# Edits to a minibinder against a Berkelbacteria SRPBCC protein

The target was an SRPBCC domain-containing protein from a Berkelbacteria bacterium.

Target sequence: MKTRTIDQTVVIPAKPQEVYDAWIDPEEHSAMTGGAAGGEAKVGGEFLAWDGYITGTYLELVPGKKIVCDWQTSEWPEGAEPSRLELTFTPKDDGTEIHLIHSNIPPHDADYETGWHQSYWEPMREYFSSR

Starting binder: MREFEETLYRLMRKMRFKNREYYEVLYRAYEAVKRGDYDYLWEVIEKVESVPSLDKLPPDIREVFLFLMKIKRRLYREALEERRRRR

In silico complex, binder last:
Amino acid sequence: MKTRTIDQTVVIPAKPQEVYDAWIDPEEHSAMTGGAAGGEAKVGGEFLAWDGYITGTYLELVPGKKIVCDWQTSEWPEGAEPSRLELTFTPKDDGTEIHLIHSNIPPHDADYETGWHQSYWEPMREYFSSR
Amino acid sequence: MREFEETLYRLMRKMRFKNREYYEVLYRAYEAVKRGDYDYLWEVIEKVESVPSLDKLPPDIREVFLFLMKIKRRLYREALEERRRRR
Repeated sequence: MKTRTIDQTVVIPAKPQEVYDAWIDPEEHSAMTGGAAGGEAKVGGEFLAWDGYITGTYLELVPGKKIVCDWQTSEWPEGAEPSRLELTFTPKDDGTEIHLIHSNIPPHDADYETGWHQSYWEPMREYFSSR
Repeated sequence: MREFEETLYRLMRKMRFKNREYYEVLYRAYEAVKRGDYDYLWEVIEKVESVPSLDKLPPDIREVFLFLMKIKRRLYREALEERRRRR
């Protein structure tokens, strides 16, 4: 089964620790995206996002610097292996450069490349700019 | 919330003869915003399901969905800020 990898870099107008904290805090994650989020922010902790459409398990958490997790959606067949999401947060001027590597994505018709921008980066820029 | 009223009205009119389901959601959201009934607005918006693939939506439906999500984000943000003020 061929898989795909998405590699994006964006800038968010908030400090790395703020962006990291907002991602792992379900209340802030919900406010940034508009989809309900939940879970436990610890290695081995399970999480959900977008009203349960996205689910996964945290694999590595380095505060203010890195999040690695499994990532899957309710559209994927039962038994499909989860994809891998890697987020790195580094300072960029007065904000954060987020480097996303989303790998091991199974064949599908969904445009996650565009989806990351529309459902995460653009809403996140709005969230941090309006505080 | 009042800043969304004009766009809700425009999108509602656009959907009136194109998509009955979205027309009804937009109508209910528009009336809720106009009345200042934000508990009802939450009930209406909460029922808008997550869309698995935005690129599979017709462009005008995608516009409506993205706008409804903007309202949903605002509602979550206000709930979060209210909780933090009480602390």

All structures and effects described here came from computational prediction and may not reflect real binding.

## 1. D55S/K72F/L80Q

In the starting design, the first reference, D55 lay against the target's like-charged D111, K72 touched target G34 and formed a salt bridge with D51, and L80 rested on target E27 and E28. D55S/K72F/L80Q was flagged for a large predicted affinity loss. No reliable pose emerged, so the cause could not be traced.

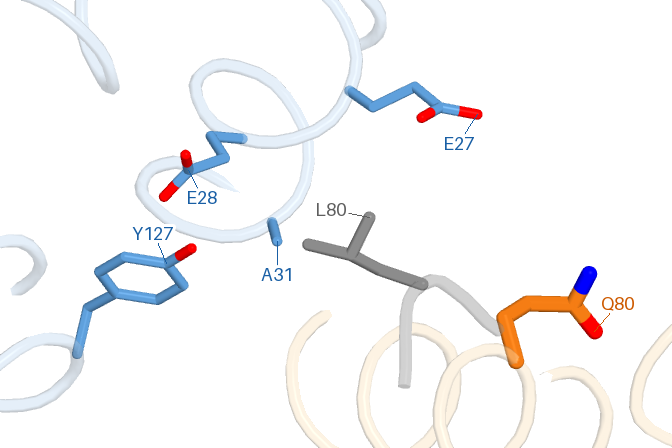
L80Q overlaid on the reference pose, with the old side chain gray, the new one orange and target E27, E28, A31 and Y127 blue. Throughout, dashed lines are the polar contacts of just the one model drawn; a bond that most other predictions lack is treated as absent in the text.

## 2. S53Q

Binder loop residue S53 touched target A110. Introducing S53Q produced essentially no shift in predicted binding. Glutamine kept that contact and hydrogen-bonded to target E75, while binder K56 paired with target D109. These exposed polar contacts may have done little more than replace water.

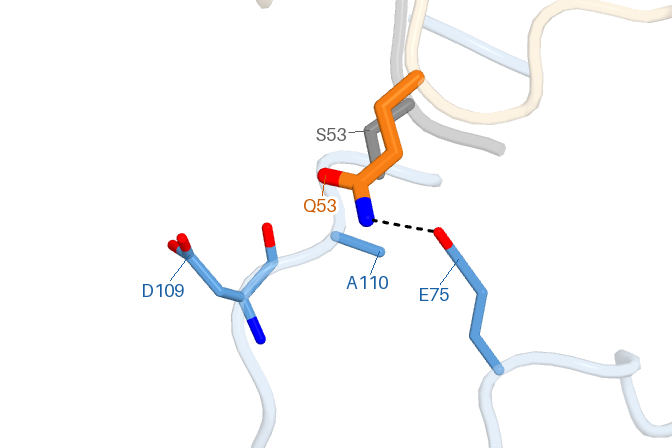
S53Q with target E75, D109 and A110.

## 3. S50A/K72H/Y76F

Binder S50 and K72 both engaged target D51, and Y76 lay across target S30, A31, G34 and A36. Upon S50A/K72H/Y76F, the complex was predicted to form far less readily. The pose was uncertain. Weakening both partners of D51 was a plausible cause, although the tyrosine hydroxyl was also removed.

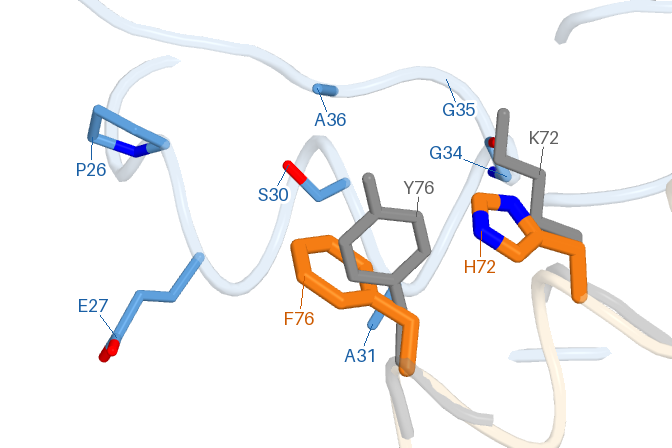
Y76F and K72H overlaid on the reference pose, with target S30, A31, G34 and A36.

## 4. M69R

M69, in the binder's fourth helix, packed against target W50. The M69R edit increased predicted affinity, and this candidate became the reference. Arginine retained W50 and added a hydrogen bond to target S119, although binder L54 drew back from target Q118. Its long stem and polar tip probably suited an aromatic surface bordered by hydrogen-bond acceptors.

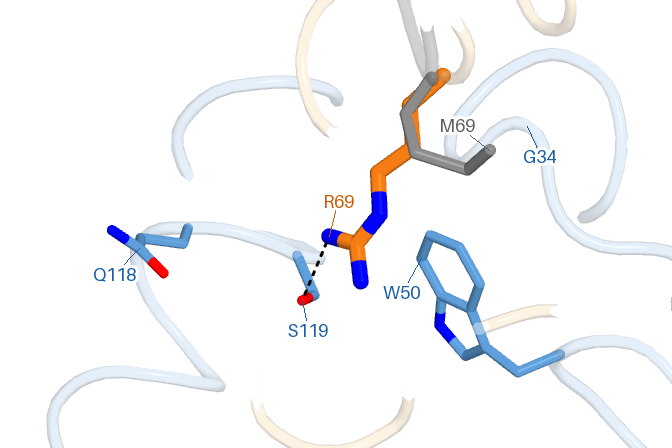
M69R with target G34, W50, Q118 and S119.

## 5. K56G/R73M/L80I

Binder K56 paired with target D109, R73 touched target M32, T33 and P123 while pairing with E126, and L80 covered target E27 and E28. K56G/R73M/L80I drew a flag for a large computed affinity loss. Isoleucine kept leucine's contacts, but both salt bridges disappeared and M73 lost target M32. Removing positive charge opposite an acidic surface probably contributed.

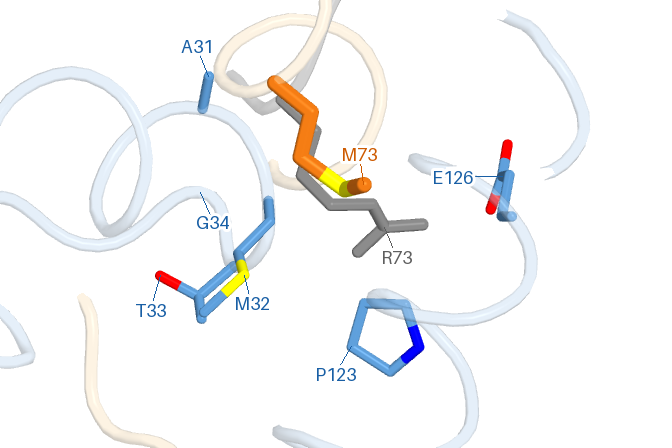
R73M with target M32, T33, P123 and E126.

## 6. R73K/R77Q/R83K

Along the fourth helix, R73 paired with target E126, R77 touched target Y127 and R131 and hydrogen-bonded to S130, and R83 paired with target E27. Introducing R73K/R77Q/R83K gave a steep decline in modelled binding. Both lysines preserved their salt bridges, but K73 lost target M32 and P123, and Q77 turned from target S130 toward A31. Binder R69 also lost its bond to target S119. Arginine's shape and reach may have mattered alongside its charge.

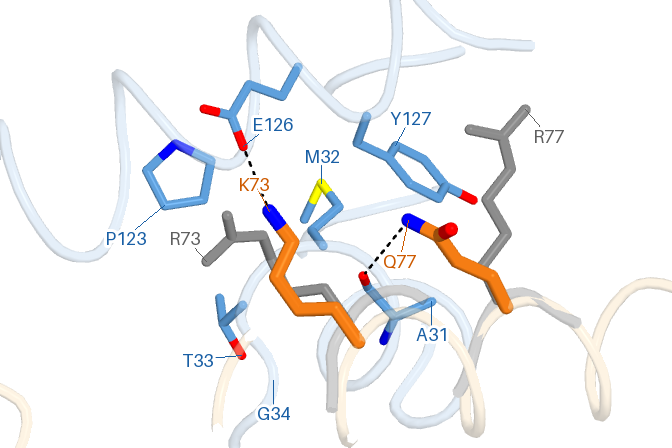
R73K and R77Q with target A31, M32, P123, E126 and Y127.

## 7. E49R

Binder loop residue E49 had no lasting target contact. With E49R, the complex was expected to form about as readily as the reference complex. Arginine also stayed clear of the target, which probably explained why reversing the charge mattered so little.

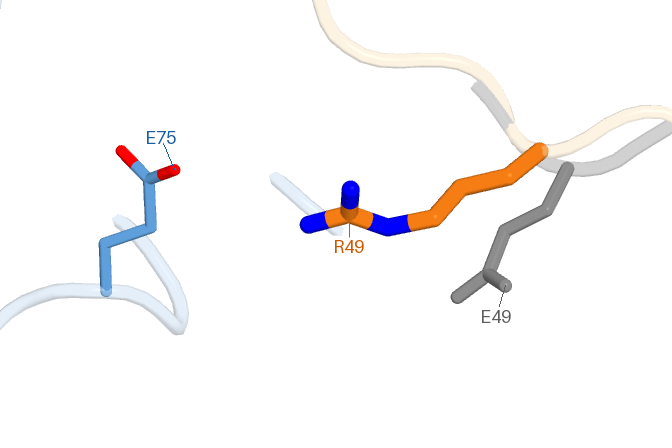
E49R with target E75.

## 8. L54F/K56F/R69Q

Binder L54 grazed target Q118, K56 paired with target D109, and R69 engaged target W50 and S119. L54F/K56F/R69Q decreased the binder's predicted affinity. F54 packed against Q118, but F56 found no partner, and Q69 lost S119 and only brushed W50. The added packing apparently could not offset the lost contacts.

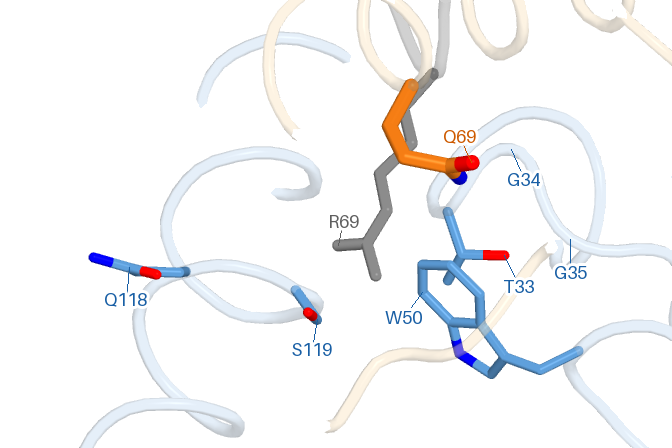
R69Q with target G34, W50, Q118 and S119.

## 9. K56R/R69L/R77P

Binder K56 contacted target D109, R69 contacted target W50 and S119, and R77 contacted target Y127, S130 and R131. K56R/R69L/R77P was flagged for a large expected affinity loss. No dependable pose was obtained. Proline may have distorted the fourth helix, and leucine could not supply R69's side-chain hydrogen bond.

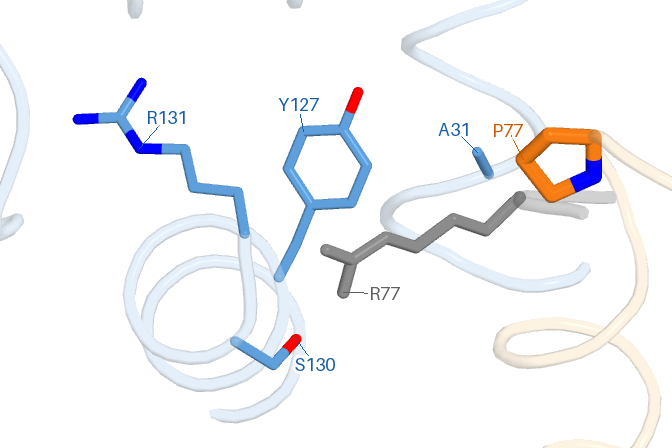
R77P overlaid on the reference pose, with target Y127, S130 and R131.

## 10. R73S/R83K/R84Q

All the edited arginines formed salt bridges: R73 with target E126, R83 with target E27, and R84 with target D25 and E28. Introducing R73S/R83K/R84Q brought a decline in predicted binding. K83 kept its partner, S73 reached only the backbone of target A31, and Q84 disengaged. The lost charge pairs and packing at 73 and 84 were the likely cause.

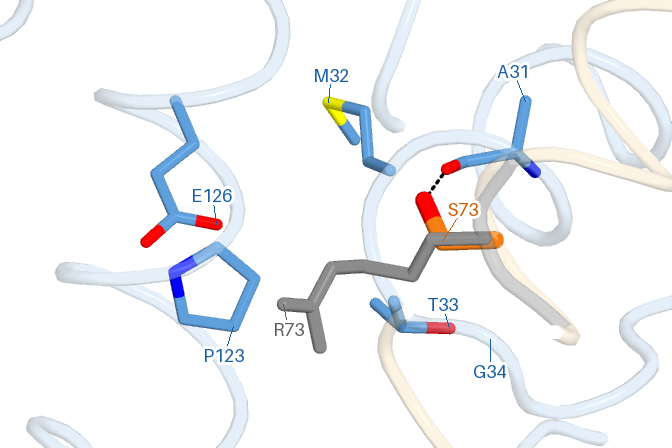
R73S with target A31, M32, P123 and E126.

## 11. P52M/K72L/L80R

Binder P52 rested on target Y53 and E75, K72 on target G34, and L80 on target E27 and E28. Upon P52M/K72L/L80R, the complex was modelled as forming far less readily. The pose was too uncertain to interpret. Every candidate that replaced K72 had fared this way, but each carried other edits too.

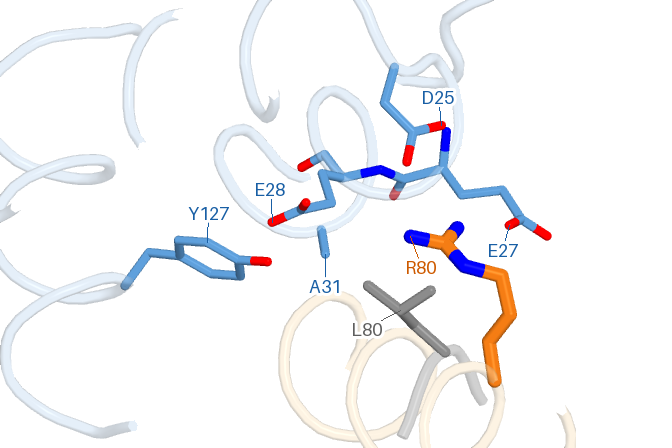
L80R overlaid on the reference pose, with target D25, E27 and E28.

## 12. L54Y

Binder L54 made only glancing contact with target Q118. The L54Y edit decreased computed affinity. Tyrosine was just as marginally engaged, and the contacts did not explain the loss.

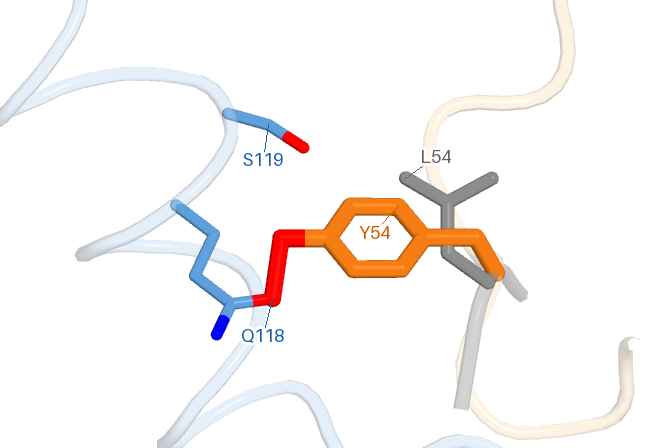
L54Y with target Q118 and S119.

## 13. V44A/E49R/L68I

Binder V44 in the third helix, E49 in the loop and L68 in the fourth helix all lacked persistent target contacts. V44A/E49R/L68I was flagged for a predicted affinity gain and became the reference. None of the new side chains engaged the target. Binder R73 gained contact with target G34, but it had also done so in candidates 8 and 12. Because E49R alone had been neutral, a change in the binder's internal packing was a possible explanation.

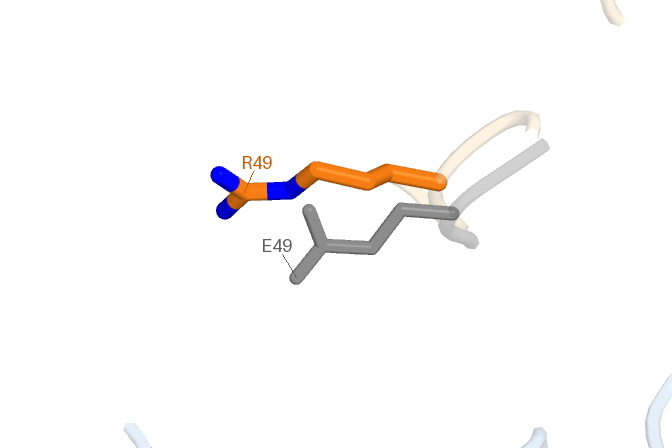
E49R, with no target residue near enough to be drawn.

## 14. V51R

Binder loop residue V51 made no sustained target contact. Introducing V51R left modelled binding about the same. Arginine only skimmed target W50 and E75, probably too loosely to help. Binder P52 gained contacts with target W50 and S119, without evident benefit.

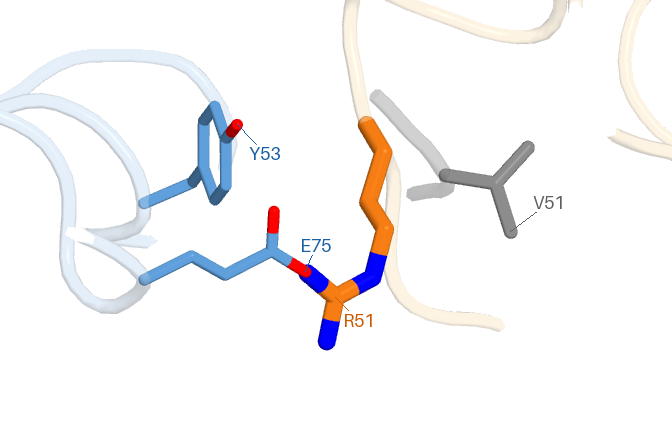
V51R with target Y53 and E75.

## 15. P52F/S53R/R83H

Binder P52 lay on target Y53 and E75, S53 grazed target A110 and D111, and R83 paired with target E27. Upon P52F/S53R/R83H, the complex was predicted to form more readily, and this candidate became the reference.

F52 occupied a pocket lined by target W50, Y53, I54, W71, Y112, G115, S119 and Y120, and its backbone hydrogen-bonded to S119. R53 paired with target E75 and packed on A110 and Y112, while H83 hydrogen-bonded to target E27. Binder S50 and R69 gained bonds to the target backbone, and binder K56 lost its salt bridge. Burying a nonpolar ring among aromatic residues was a likely contributor, although the edits were not separated.

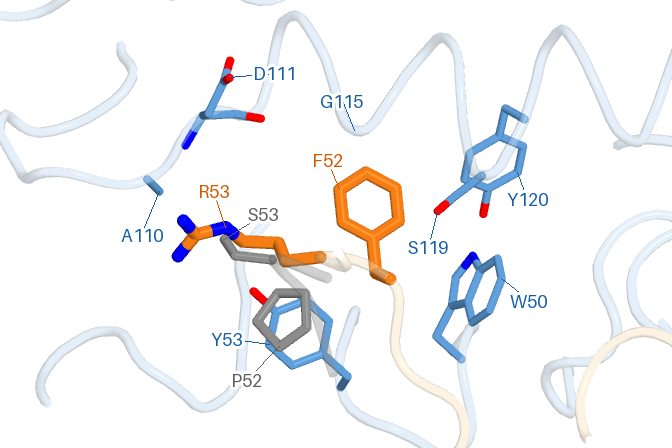
P52F and S53R with target W50, Y53, A110, S119 and Y120, the earlier binder overlaid on the candidate's pose.

## 16. R62V/R77K/R84N

In the fourth helix, R62 had no steady partner, R77 engaged target Y127 and S130, and R84 paired with target E28. R62V/R77K/R84N sharply decreased expected affinity. V62 remained uninvolved, K77 only brushed target A31 and S130, and N84 lost E28. Binder R53 also left target Y112. A looser hold at the end of the helix, or less positive charge overall, may have been responsible.

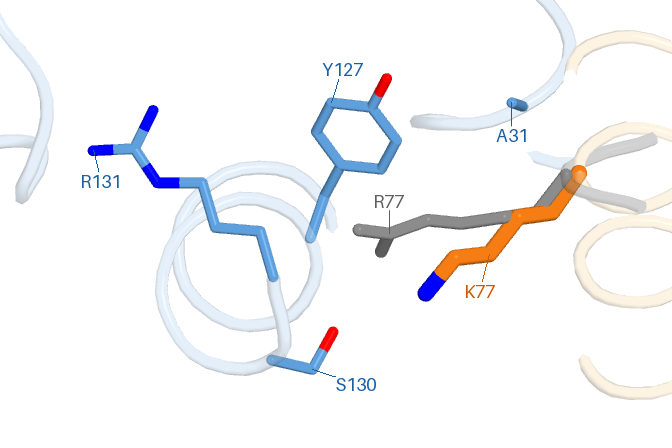
R77K with target A31, Y127, S130 and R131.

## 17. F52H

Binder F52 filled the target's aromatic pocket. F52H was flagged for a predicted affinity loss. Histidine kept only target W50 and Y53, and new salt bridges from binder R53 and K56 to target D109 did not compensate. The smaller, more polar ring probably suited burial less well.

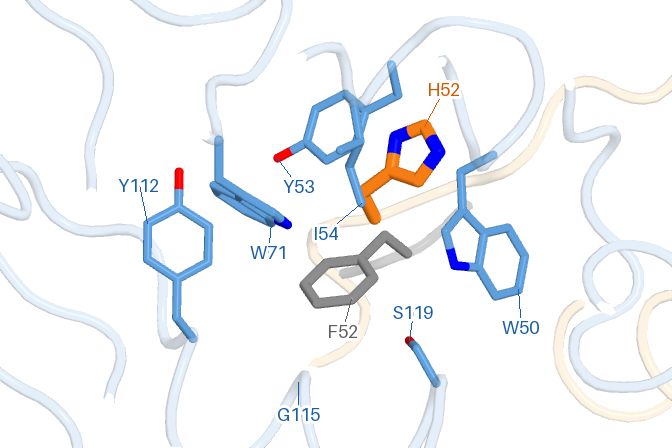
F52H with target W50, Y53, I54, W71 and Y112.

## 18. F52Y

In the reference, F52 reached past target W50 and Y53 to I54, W71 and Y112. Introducing F52Y led to a decline in computed binding. Tyrosine hydrogen-bonded to target D51 and the W50 backbone but lost the deeper contacts, and binder S50 lost hydrogen bonds to target G34 and D51. The pocket apparently accommodated a hydroxyl poorly.

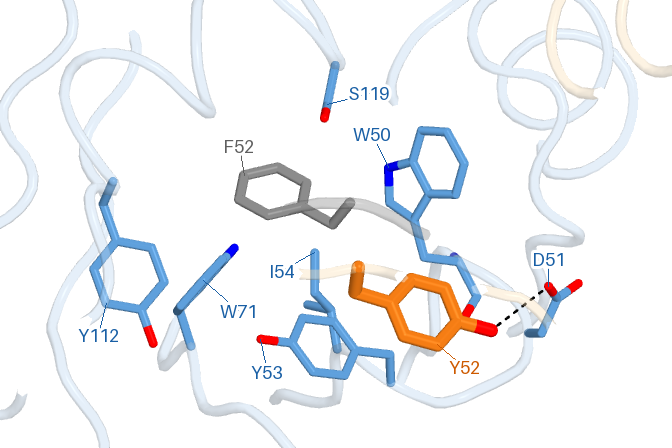
F52Y with target W50, D51, Y53, W71 and Y112.

## 19. R77K

Binder R77 packed against target Y127 and hydrogen-bonded to S130. With R77K alone, the complex was predicted to form about as readily. Lysine only grazed target A31 and S130, so arginine's contacts appeared dispensable. The loss in candidate 16 therefore probably arose from R62V, R84N or the edits in combination.

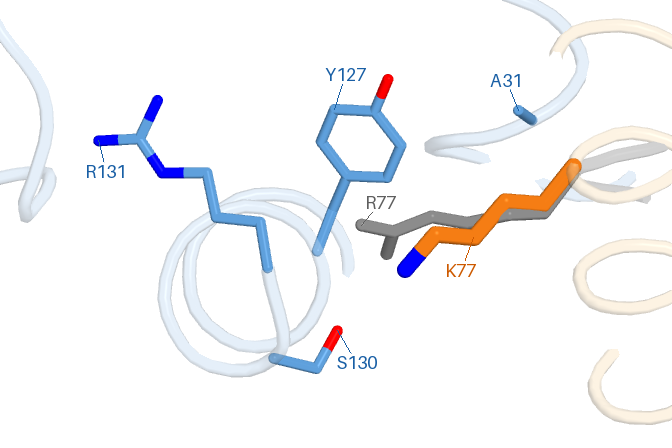
R77K with target A31, Y127 and S130.

The best design overall was candidate 15, which carried V44A/E49R/P52F/S53R/L68I/M69R/R83H. It had a confidently modelled interface and was predicted to bind far better than the starting design.

Final binder: MREFEETLYRLMRKMRFKNREYYEVLYRAYEAVKRGDYDYLWEAIEKVRSVFRLDKLPPDIREVFLFIRKIKRRLYREALEEHRRRR

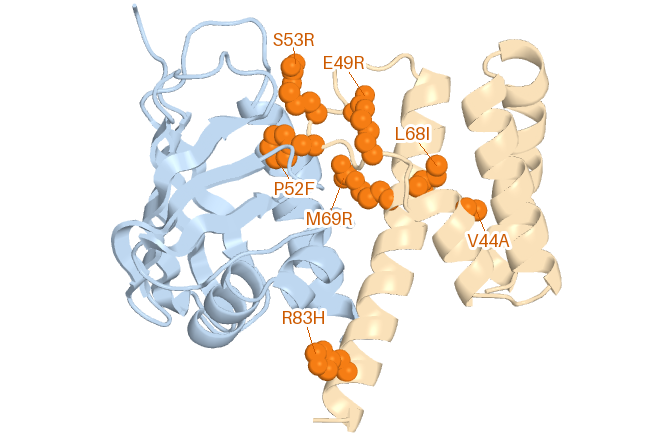
The final complex, with the target pale blue, the binder pale orange and side chains that differ from the start as orange spheres.

The predictions favored a binder that combined a buried loop anchor with a positively charged helix. Single edits gave the firmest evidence: phenylalanine at binder position 52 suited the target's aromatic pocket better than histidine or tyrosine, and arginine at 69 suited target W50 and S119 better than methionine.

Grouped edits gave weaker support for long, basic side chains facing the target's acids, with R53 at E75, R73 at E126 and R84 at E28. Binder S50 supplied hydrogen bonds to target D51, while K72, Y76 and L80 packed along the target surface from E27 to A36; these four were only ever replaced in combinations that fared much worse. Position 77 accepted arginine or lysine, and the best design had histidine at 83. The predictions disfavored polar rings at 52, tyrosine at 54, and combinations that stripped arginines from the fourth helix or put proline within it.